User: The target is the DUF1934 domain-containing protein from Periweissella, and the binder is an 85-residue minibinder.
Target sequence: MADLTSGIPVEFKVNTWLLQAGQEETFEFSEMGQAFKMGSTLYLRYHETADGQSIPVTMKIQEDGDVQLRRHSENDLRLVFSPNTIKTTKYRTPMGLMDITTLTQRLDVEFFQKPFAGKVAIDYQLLTGEEVVGQHKIRLQFTA
Starting binder sequence: SREYERMKRDMLKFAERELKKFAKKFPKYKKEAEEVYKYLKKLVEKAGDDDEDIDEIFYYASKVPELKNPEQLLELLEEVKKEVQ
All the structures and binding outcomes discussed here are computed from predicted interfaces; none has been measured. Can you tell me whether Phe14→Asn + Glu66→Gln, on binder helices 1 and 3, improves or worsens binding to the target?

Advisor: Worsens it, by a large predicted margin, so the starting design remains the baseline. In that design, binder Phe14 rests against target Ser6, Phe36 and Met38, while binder Glu66 forms a salt bridge with target Arg45. The model finds no reliable placement for the double variant, so its new contacts can't be read. Asn is a poor match for a greasy patch, and Gln lacks the charge for a salt bridge; either loss might contribute, but the pair doesn't separate them.

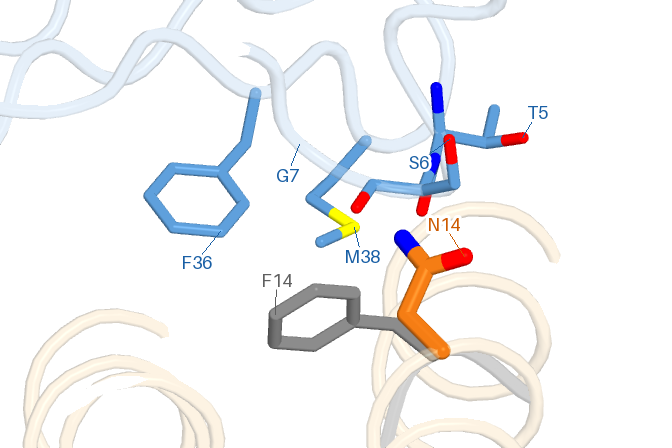
Phe14→Asn laid onto the earlier design's pose, with the old side chain in gray, the new one in orange and target residues including Ser6, Phe36 and Met38 in blue. The close-ups each come from a single predicted structure, whose polar contacts are dashed; a bond that most other predictions lack is treated as absent in the text.

User: Should Asp55→Gly, on binder helix 3, go into the affinity-maturation round?

Advisor: No; it is predicted to undermine binding badly, and the baseline stands. Binder Asp55 makes a hydrogen bond to target Tyr43 and a salt bridge with target Lys60. Gly has no side chain to do either job, and the model no longer places the binder with confidence. As this is a single substitution, the predicted loss belongs to position 55, probably because an acid facing a lysine has been removed.

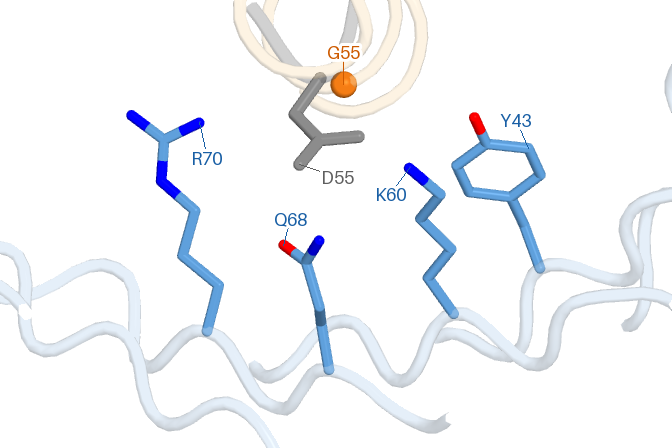
Asp55→Gly beside target Tyr43, Lys60, Gln68 and Arg70.

User: If you tried Phe14→Trp + Arg17→Leu in the binder, what outcome for binding would you anticipate? Both sit on helix 1.

Advisor: A decline, plainly predicted though not among the largest, so neither is carried forward. Trp14 still packs against target Ser6 and Phe36 and adds a hydrogen bond to the backbone of Ser6, but it loses Phe14's contact with target Met38. Leu17 only grazes Ser6, where Arg17 had packed more fully. Trp may simply be too large to keep all of Phe's contacts. How much each substitution costs is unresolved.

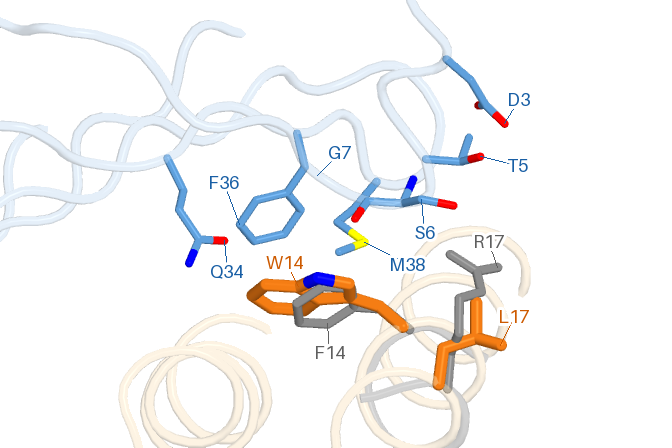
Phe14→Trp and Arg17→Leu near target Ser6, Phe36 and Met38.

User: Would you kindly tell me whether the Ser62→Leu variant, changed on helix 3, is a gain or a loss for binding, in your view?

Advisor: Seemingly a loss, of plain size in the prediction; Ser62 stays in the baseline. Binder Ser62 hydrogen-bonds to target Arg45. Leu62 can't, and packs against target Phe36 instead. Elsewhere, binder Arg17 gains a hydrogen bond to the backbone of target Thr5, while Met11 loses its packing on Tyr43 and Asp55 its hydrogen bond to that same tyrosine. A likely reason is that a bulky, nonpolar side chain suits the charged Arg45 poorly.

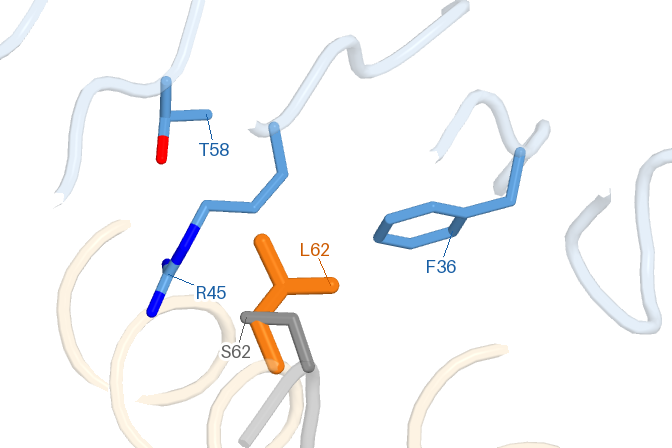
Ser62→Leu beside target Phe36, Arg45 and Thr58.

User: Would it be possible for you to tell me how binding shifts, if at all, with the Arg6→Met + Phe14→Glu variant of this binder?

Advisor: It shifts sharply downward in the prediction, and the baseline is unchanged. Binder Arg6 had packed on target Gly39, and Phe14 on Ser6, Phe36 and Met38. With both replaced, the model offers no dependable pose. Glu14 would put a charge against largely nonpolar neighbors, which may be part of the trouble, but Met6 arrives with it and its share is unknown.

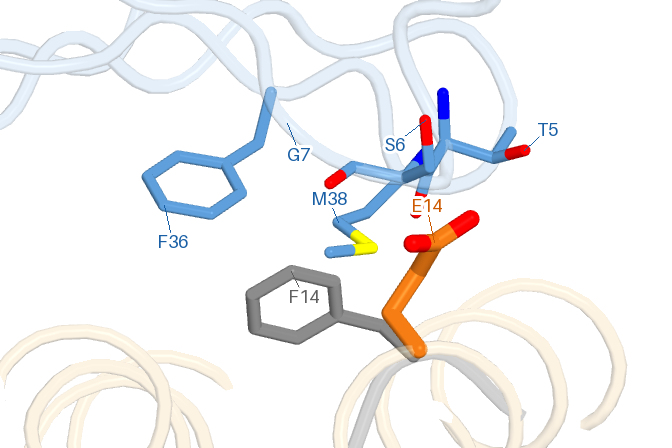
Phe14→Glu laid onto the earlier design's pose, near target Ser6, Phe36 and Met38.

User: Relative to the running best, is the Arg6→Tyr + Met7→Gln variant a tighter or a looser binder of the target?

Advisor: Tighter, by a plain predicted margin, so both substitutions enter the baseline. Met7 had packed on target Met38, Thr41 and Tyr43. Gln7 still packs on Met38 and Tyr43, and adds hydrogen bonds to Thr41 and Tyr43. Tyr6 makes only slight contact with Gly39. Binder Glu3 also gains hydrogen bonds to Thr41, and Glu52 a salt bridge with target Arg78, although Asp55 loses its hydrogen bond to Tyr43. Gln's polarity seems to suit the hydroxyls of Thr41 and Tyr43, but this step alone can't divide the credit.

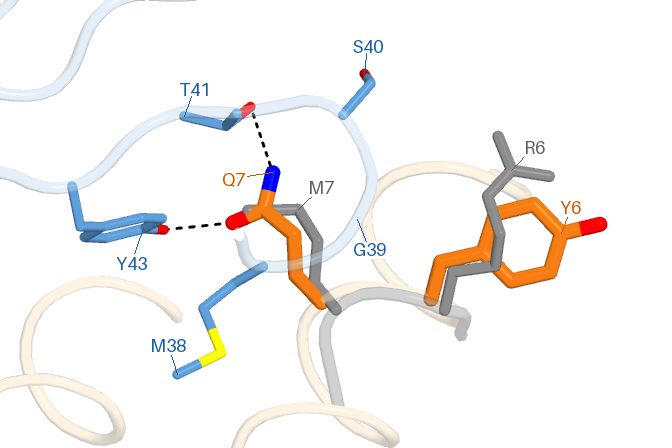
Arg6→Tyr and Met7→Gln near target Met38, Gly39, Thr41 and Tyr43.

User: Starting from that new baseline, does Glu3→Asp + Tyr6→Trp + Ile54→Val improve or worsen binding?

Advisor: Worsens it, plainly, according to the prediction; none of the three is kept. Asp3 holds its hydrogen bonds to target Ser40 but loses those to Thr41, along with Glu3's packing on Gly39 and Ser40. Trp6 packs more fully on Gly39, and Val54 touches Tyr43 as lightly as Ile54 did. Binder Gln7 also loses its hydrogen bond to Thr41 and its packing on Tyr43, while Phe58 gains contact with Met38. Asp's shorter side chain may explain the reduced reach at position 3, though the three changes can't be untangled.

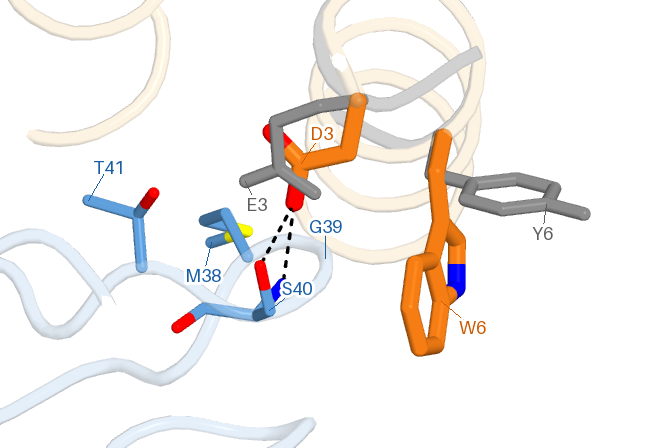
Glu3→Asp and Tyr6→Trp near target Met38, Gly39, Ser40 and Thr41.

User: Should Asp10→Glu + Ile54→Thr + Asp55→Tyr go into the affinity-maturation round?

Advisor: No; together they are predicted to weaken binding, by a plain margin, and the baseline holds. Asp10 had packed on target Thr5 and Met38 and hydrogen-bonded to the backbone of Gly39; Glu10 keeps only Met38. Asp55 had bridged target Lys60 and Arg70; Tyr55 packs on Thr58, Arg70 and His72 instead. Thr54 makes the same faint contact with Tyr43 as Ile54. Binder Glu3 also loses several contacts around Gly39 to Thr41. Losing the acid at position 55 probably hurts, since Tyr can't form salt bridges, but the step doesn't isolate it.

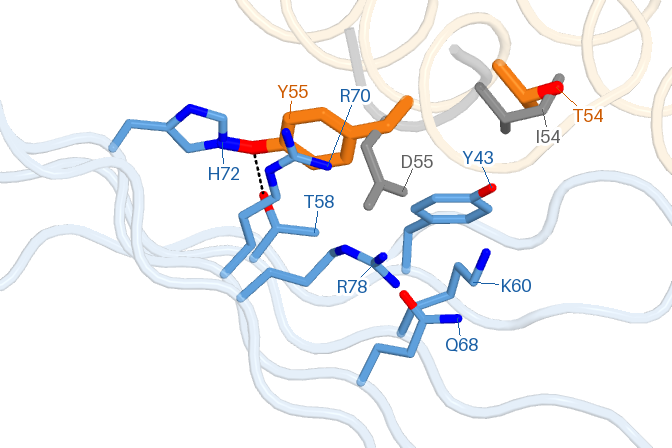
Ile54→Thr and Asp55→Tyr among target residues including Tyr43, Lys60, Arg70 and His72.

User: If you tried Ser62→Gly in the binder, what outcome for binding would you anticipate?

Advisor: An improvement, of plain size in the prediction, and Gly62 joins the baseline. The side-chain hydrogen bond from Ser62 to target Arg45 is replaced by one from Gly62's backbone. Binder Tyr59 also gains a backbone hydrogen bond to Arg45, Pro65 packs on Gln34, and Glu66 hydrogen-bonds to His47. One loss is Glu3's hydrogen bond to the backbone of Thr41. Gly's small size may let the two surfaces sit closer here, which would also fit the poor showing of bulky Leu62.

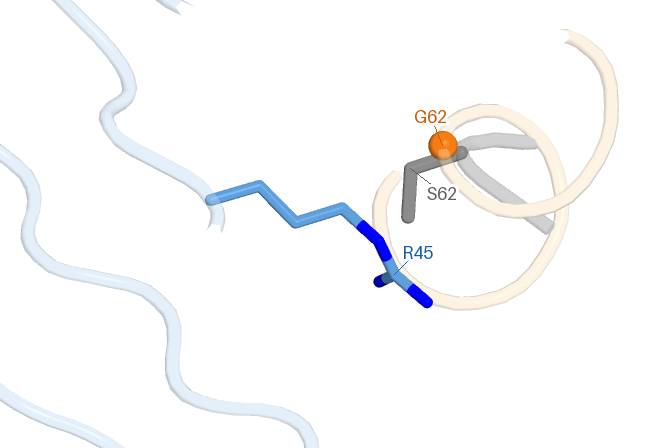
Ser62→Gly beside target Arg45.

User: Would you say the Asp10→Gln variant is a gain or a loss for binding?

Advisor: Seemingly a loss, and a large one in the prediction, so Asp10 stays. On paper Gln10 looks well placed: it packs on target Met38 and hydrogen-bonds to the backbones of Lys37 and Gly39, where Asp10 had only the Gly39 bond. Asp55 even regains its hydrogen bond to Tyr43. But binder Glu3 loses its packing on Gly39 and Ser40 and its hydrogen bond to Thr41. The longer Gln may disturb that neighboring contact, though the contacts alone hardly account for so large a drop.

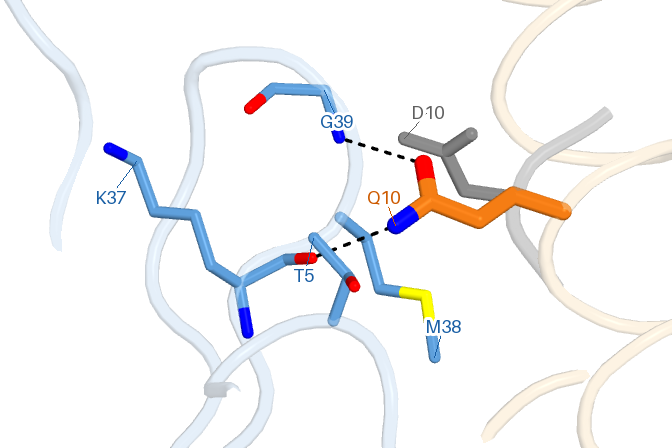
Asp10→Gln near target Thr5, Lys37, Met38 and Gly39.

User: How does binding shift, if at all, with the Arg17→Lys variant?

Advisor: It doesn't shift appreciably in the prediction; the baseline keeps Arg17. Arg17 hydrogen-bonds to target Ser6 and to the backbone of Thr5. Lys17 keeps the first and loses the second. Both side chains are long and positively charged, which may be why the exchange is tolerated.

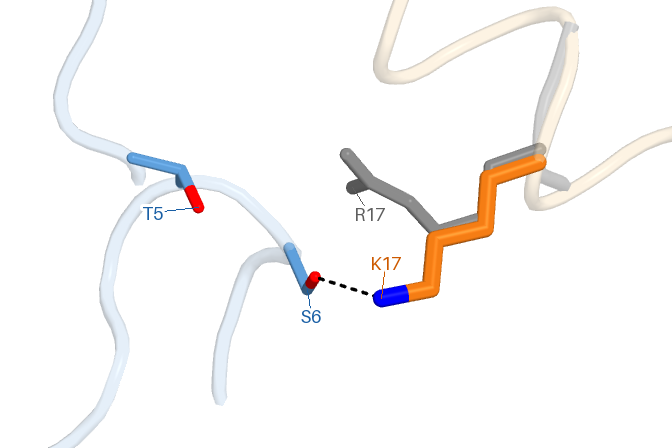
Arg17→Lys beside target Thr5 and Ser6.

User: Relative to the running best, is the Tyr59→Phe variant a tighter or a looser binder of the target?

Advisor: Neither; its predicted affinity is about the same, and the baseline retains Tyr59. Phe59 keeps the packing on target Pro56 and His72, and the backbone hydrogen bond to Arg45 persists. The only difference is the hydroxyl, which has no listed contact, so the aromatic ring appears to be the part that counts.

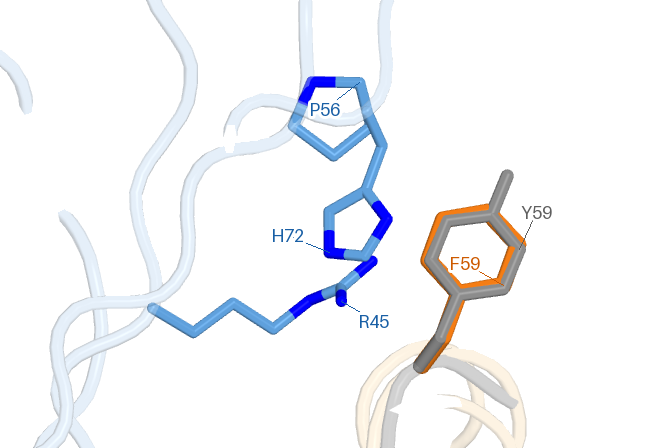
Tyr59→Phe near target Arg45, Pro56 and His72.

User: Can you tell me whether Asp10→Glu + Glu18→Tyr + Phe58→Pro improves or worsens binding?

Advisor: Worsens it, with a large predicted drop, and all three are left out. The binder's pose moves, so many contacts change together. Glu10 loses Asp10's contacts with target Met38 and Gly39 and ends up near target Asp3, a like charge. Tyr18 finds no lasting contact. Pro58 keeps Phe36 and Tyr43 but gives up Arg45 and Thr58. Glu3 also loses its grip on Gly39 and Ser40, despite new contacts from binder Tyr4, Gln7 and Met11. Proline generally fits poorly inside a helix, a plausible cause, but the blame can't be assigned.

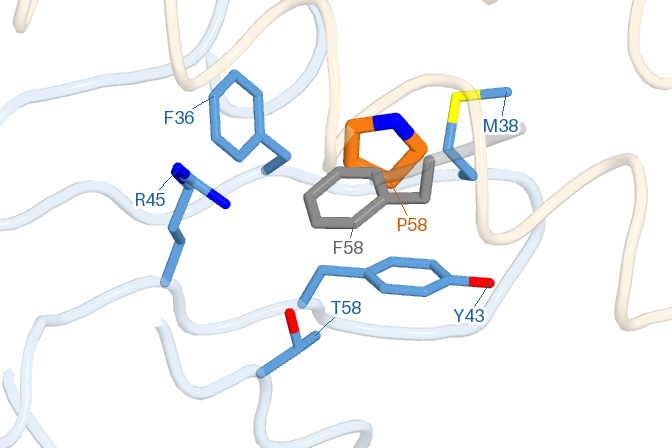
Phe58→Pro near target Phe36, Tyr43, Arg45 and Thr58.

User: Should Glu3→Lys go into the affinity-maturation round?

Advisor: No; on its own it is predicted to undermine binding severely, so Glu3 stays. Glu3 packs on target Gly39 and Ser40 and hydrogen-bonds to Ser40 and Thr41. Lys3 abandons all of that for a hydrogen bond to target Gln62. Further away, Gln7 stops packing on Tyr43, Asp51 loses its hydrogen bond to Gln68, and Glu52 its salt bridge with Arg70. New contacts from Asp55 and Glu66 don't compensate. Reversing the charge seems to remove the feature that suited this stretch.

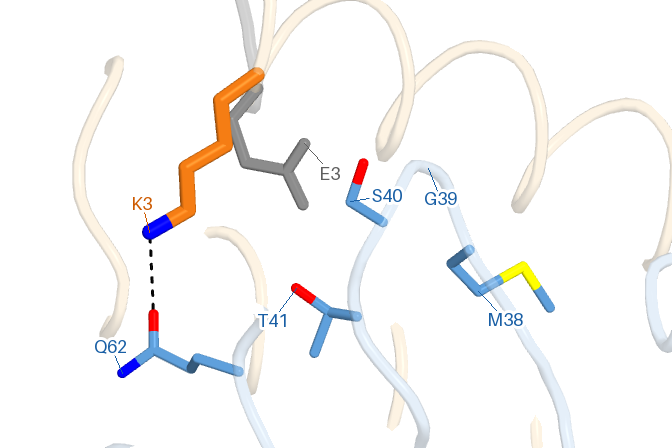
Glu3→Lys near target Gly39, Ser40, Thr41 and Gln62.

User: If you tried Gln7→Met in the binder, returning that position to its starting residue, what would you anticipate?

Advisor: A decline, and a large one by the prediction; Gln7 remains. Met7 packs on target Thr41 and Tyr43 but loses contact with Met38 and both of Gln7's hydrogen bonds. Glu3 also stops packing on Gly39, and Glu52 and Asp55 each lose a contact with Arg70. This single substitution isolates position 7 in the current background, and suggests that Gln's hydrogen bonding is worth more here than Met's greasiness.

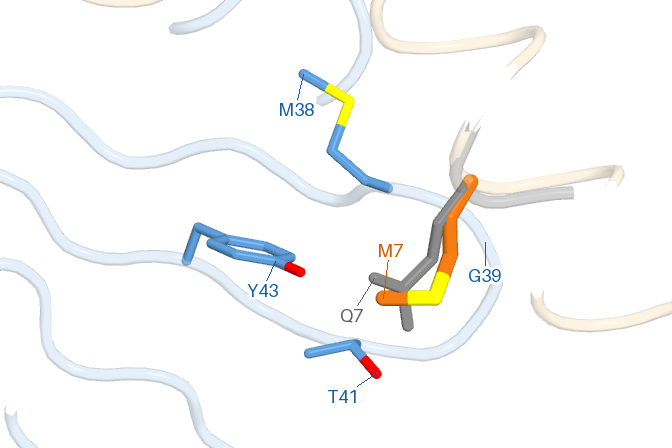
Gln7→Met near target Met38, Thr41 and Tyr43.

User: Is the Tyr6→Arg + Lys63→Ala + Glu83→Lys variant a gain or a loss for binding, in your view?

Advisor: Seemingly a gain, of plain predicted size, and all three enter the baseline. The contacts explain little of it. Arg6, the starting residue restored, only brushes target Gly39 and Ser40. Ala63 touches Arg45 as faintly as Lys63 did, and position 83 has no lasting contact before or after. Binder Glu66 does gain packing on Arg45. Removing Lys63's positive charge near Arg45 may help, but nothing here separates the three.

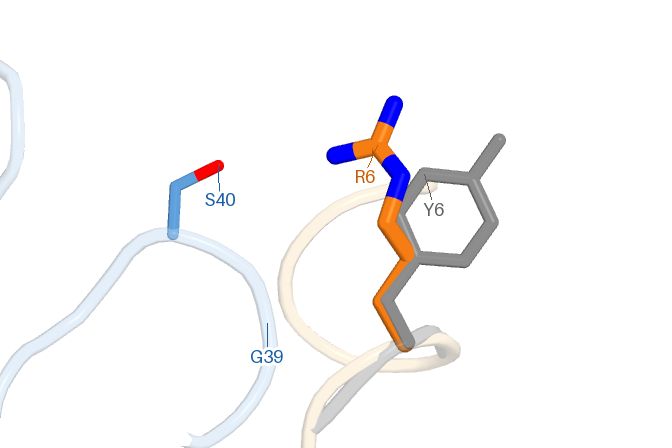
Tyr6→Arg beside target Gly39 and Ser40.

User: How does binding shift, if at all, with the Glu3→Lys + Gln7→Asn variant?

Advisor: It shifts strongly downward in the prediction, and the baseline is unchanged. The pose moves. Lys3 holds no lasting contact, while Asn7 packs on target Met38 and hydrogen-bonds to the backbones of Lys37 and Gly39, losing Gln7's links to Thr41 and Tyr43. Asp10 trades its Met38 and Gly39 contacts for a hydrogen bond to Thr5, and Met11 leaves Tyr43. Tyr4 gains packing on Met38 and Gly39. Since Lys3 alone was already predicted to be very damaging, Asn7's own effect stays unclear.

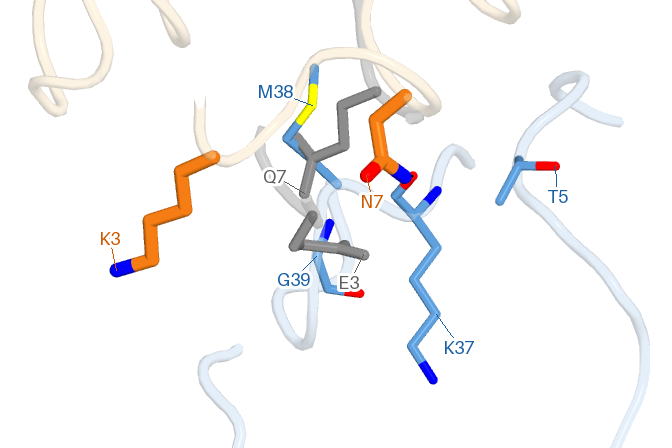
Glu3→Lys and Gln7→Asn, with the old binder laid onto the new pose, near target Lys37, Met38 and Gly39.

User: Relative to the running best, is the Phe58→Val + Tyr59→Phe + Glu66→Gln variant tighter or looser?

Advisor: Looser, by a large predicted margin, so nothing is carried forward. Val58 keeps target Phe36 and Tyr43 but loses Arg45 and Thr58. Phe59 retains its backbone hydrogen bond to Arg45 and its packing on His72, but leaves Pro56. Gln66 still hydrogen-bonds to Arg45 and His47, without the salt bridge to Arg45. The pose also moves, costing Glu3 its contacts with Gly39 and Ser40. Phe59 looked neutral alone, so suspicion falls on the smaller Val58 and the uncharged Gln66, separately or together.

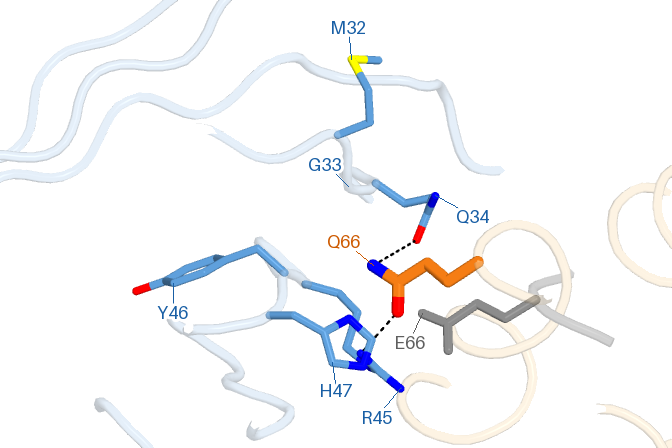
Glu66→Gln near target Gln34, Arg45 and His47.

User: Can you tell me whether Arg6→Glu + Gln7→Arg improves or worsens binding?

Advisor: Worsens it, again by a large predicted margin, and the baseline stands. Glu6 merely skims target Gly39. Arg7 keeps packing on Met38 and a hydrogen bond to Thr41, but loses Tyr43 and lies near target Lys60. Arg17 also loses its hydrogen bond to the backbone of Thr5, and Asp55 swaps packing on Arg70 for packing on Lys60. Like charges at Arg7 and Lys60 probably repel, though Glu6's share is unknown.

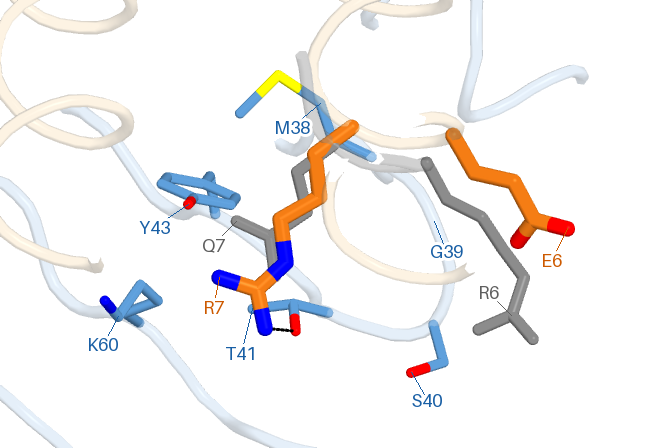
Arg6→Glu and Gln7→Arg near target Gly39, Thr41, Tyr43 and Lys60.

User: So which design comes out best overall, and what does this target want from a binder?

Advisor: The best is the baseline as it now stands: the starting design with Met7→Gln, Ser62→Gly, Lys63→Ala and Glu83→Lys. It is predicted to bind far better than the start.
Best binder sequence: SREYERQKRDMLKFAERELKKFAKKFPKYKKEAEEVYKYLKKLVEKAGDDDEDIDEIFYYAGAVPELKNPEQLLELLEEVKKKVQ

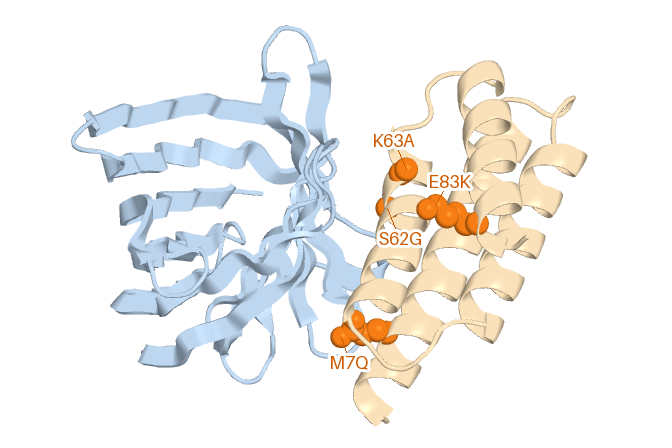
The whole final complex, with the target in pale blue, the binder in pale orange and the side chains that differ from the start as orange spheres.

The predictions favor two binder helices with distinct jobs. On helix 1, position 3 wants Glu for target Ser40 and Thr41; Lys is strongly disfavored, and Asp did poorly in company. Position 7 wants Gln, which combines packing with hydrogen bonds to Thr41 and Tyr43. Position 10 wants Asp: Gln fails alone, and Glu fared badly in both combinations. Position 14 appears to want Phe against Ser6, Phe36 and Met38, although every alternative came with another change. Position 17 accepts Arg or Lys.

On helix 3, acids suit the target's basic patch. Asp55 faces Lys60 and Arg70, and removing its side chain is very costly. Glu66 pairs with Arg45, and Gln appeared there only in losing combinations. Asp51 and Glu52 also meet basic residues but were never varied. Position 58 seems to want Phe, position 59 an aromatic ring, with or without the hydroxyl, and position 62 Gly rather than Ser or bulky Leu.

What to avoid, then, is positive charge at position 3, lost acids opposite Lys60, Arg70 and probably Arg45, bulk at position 62, and, more tentatively, polar or charged residues at position 14. Position 6 remains unsettled, as do the separate contributions of Ala63 and Lys83.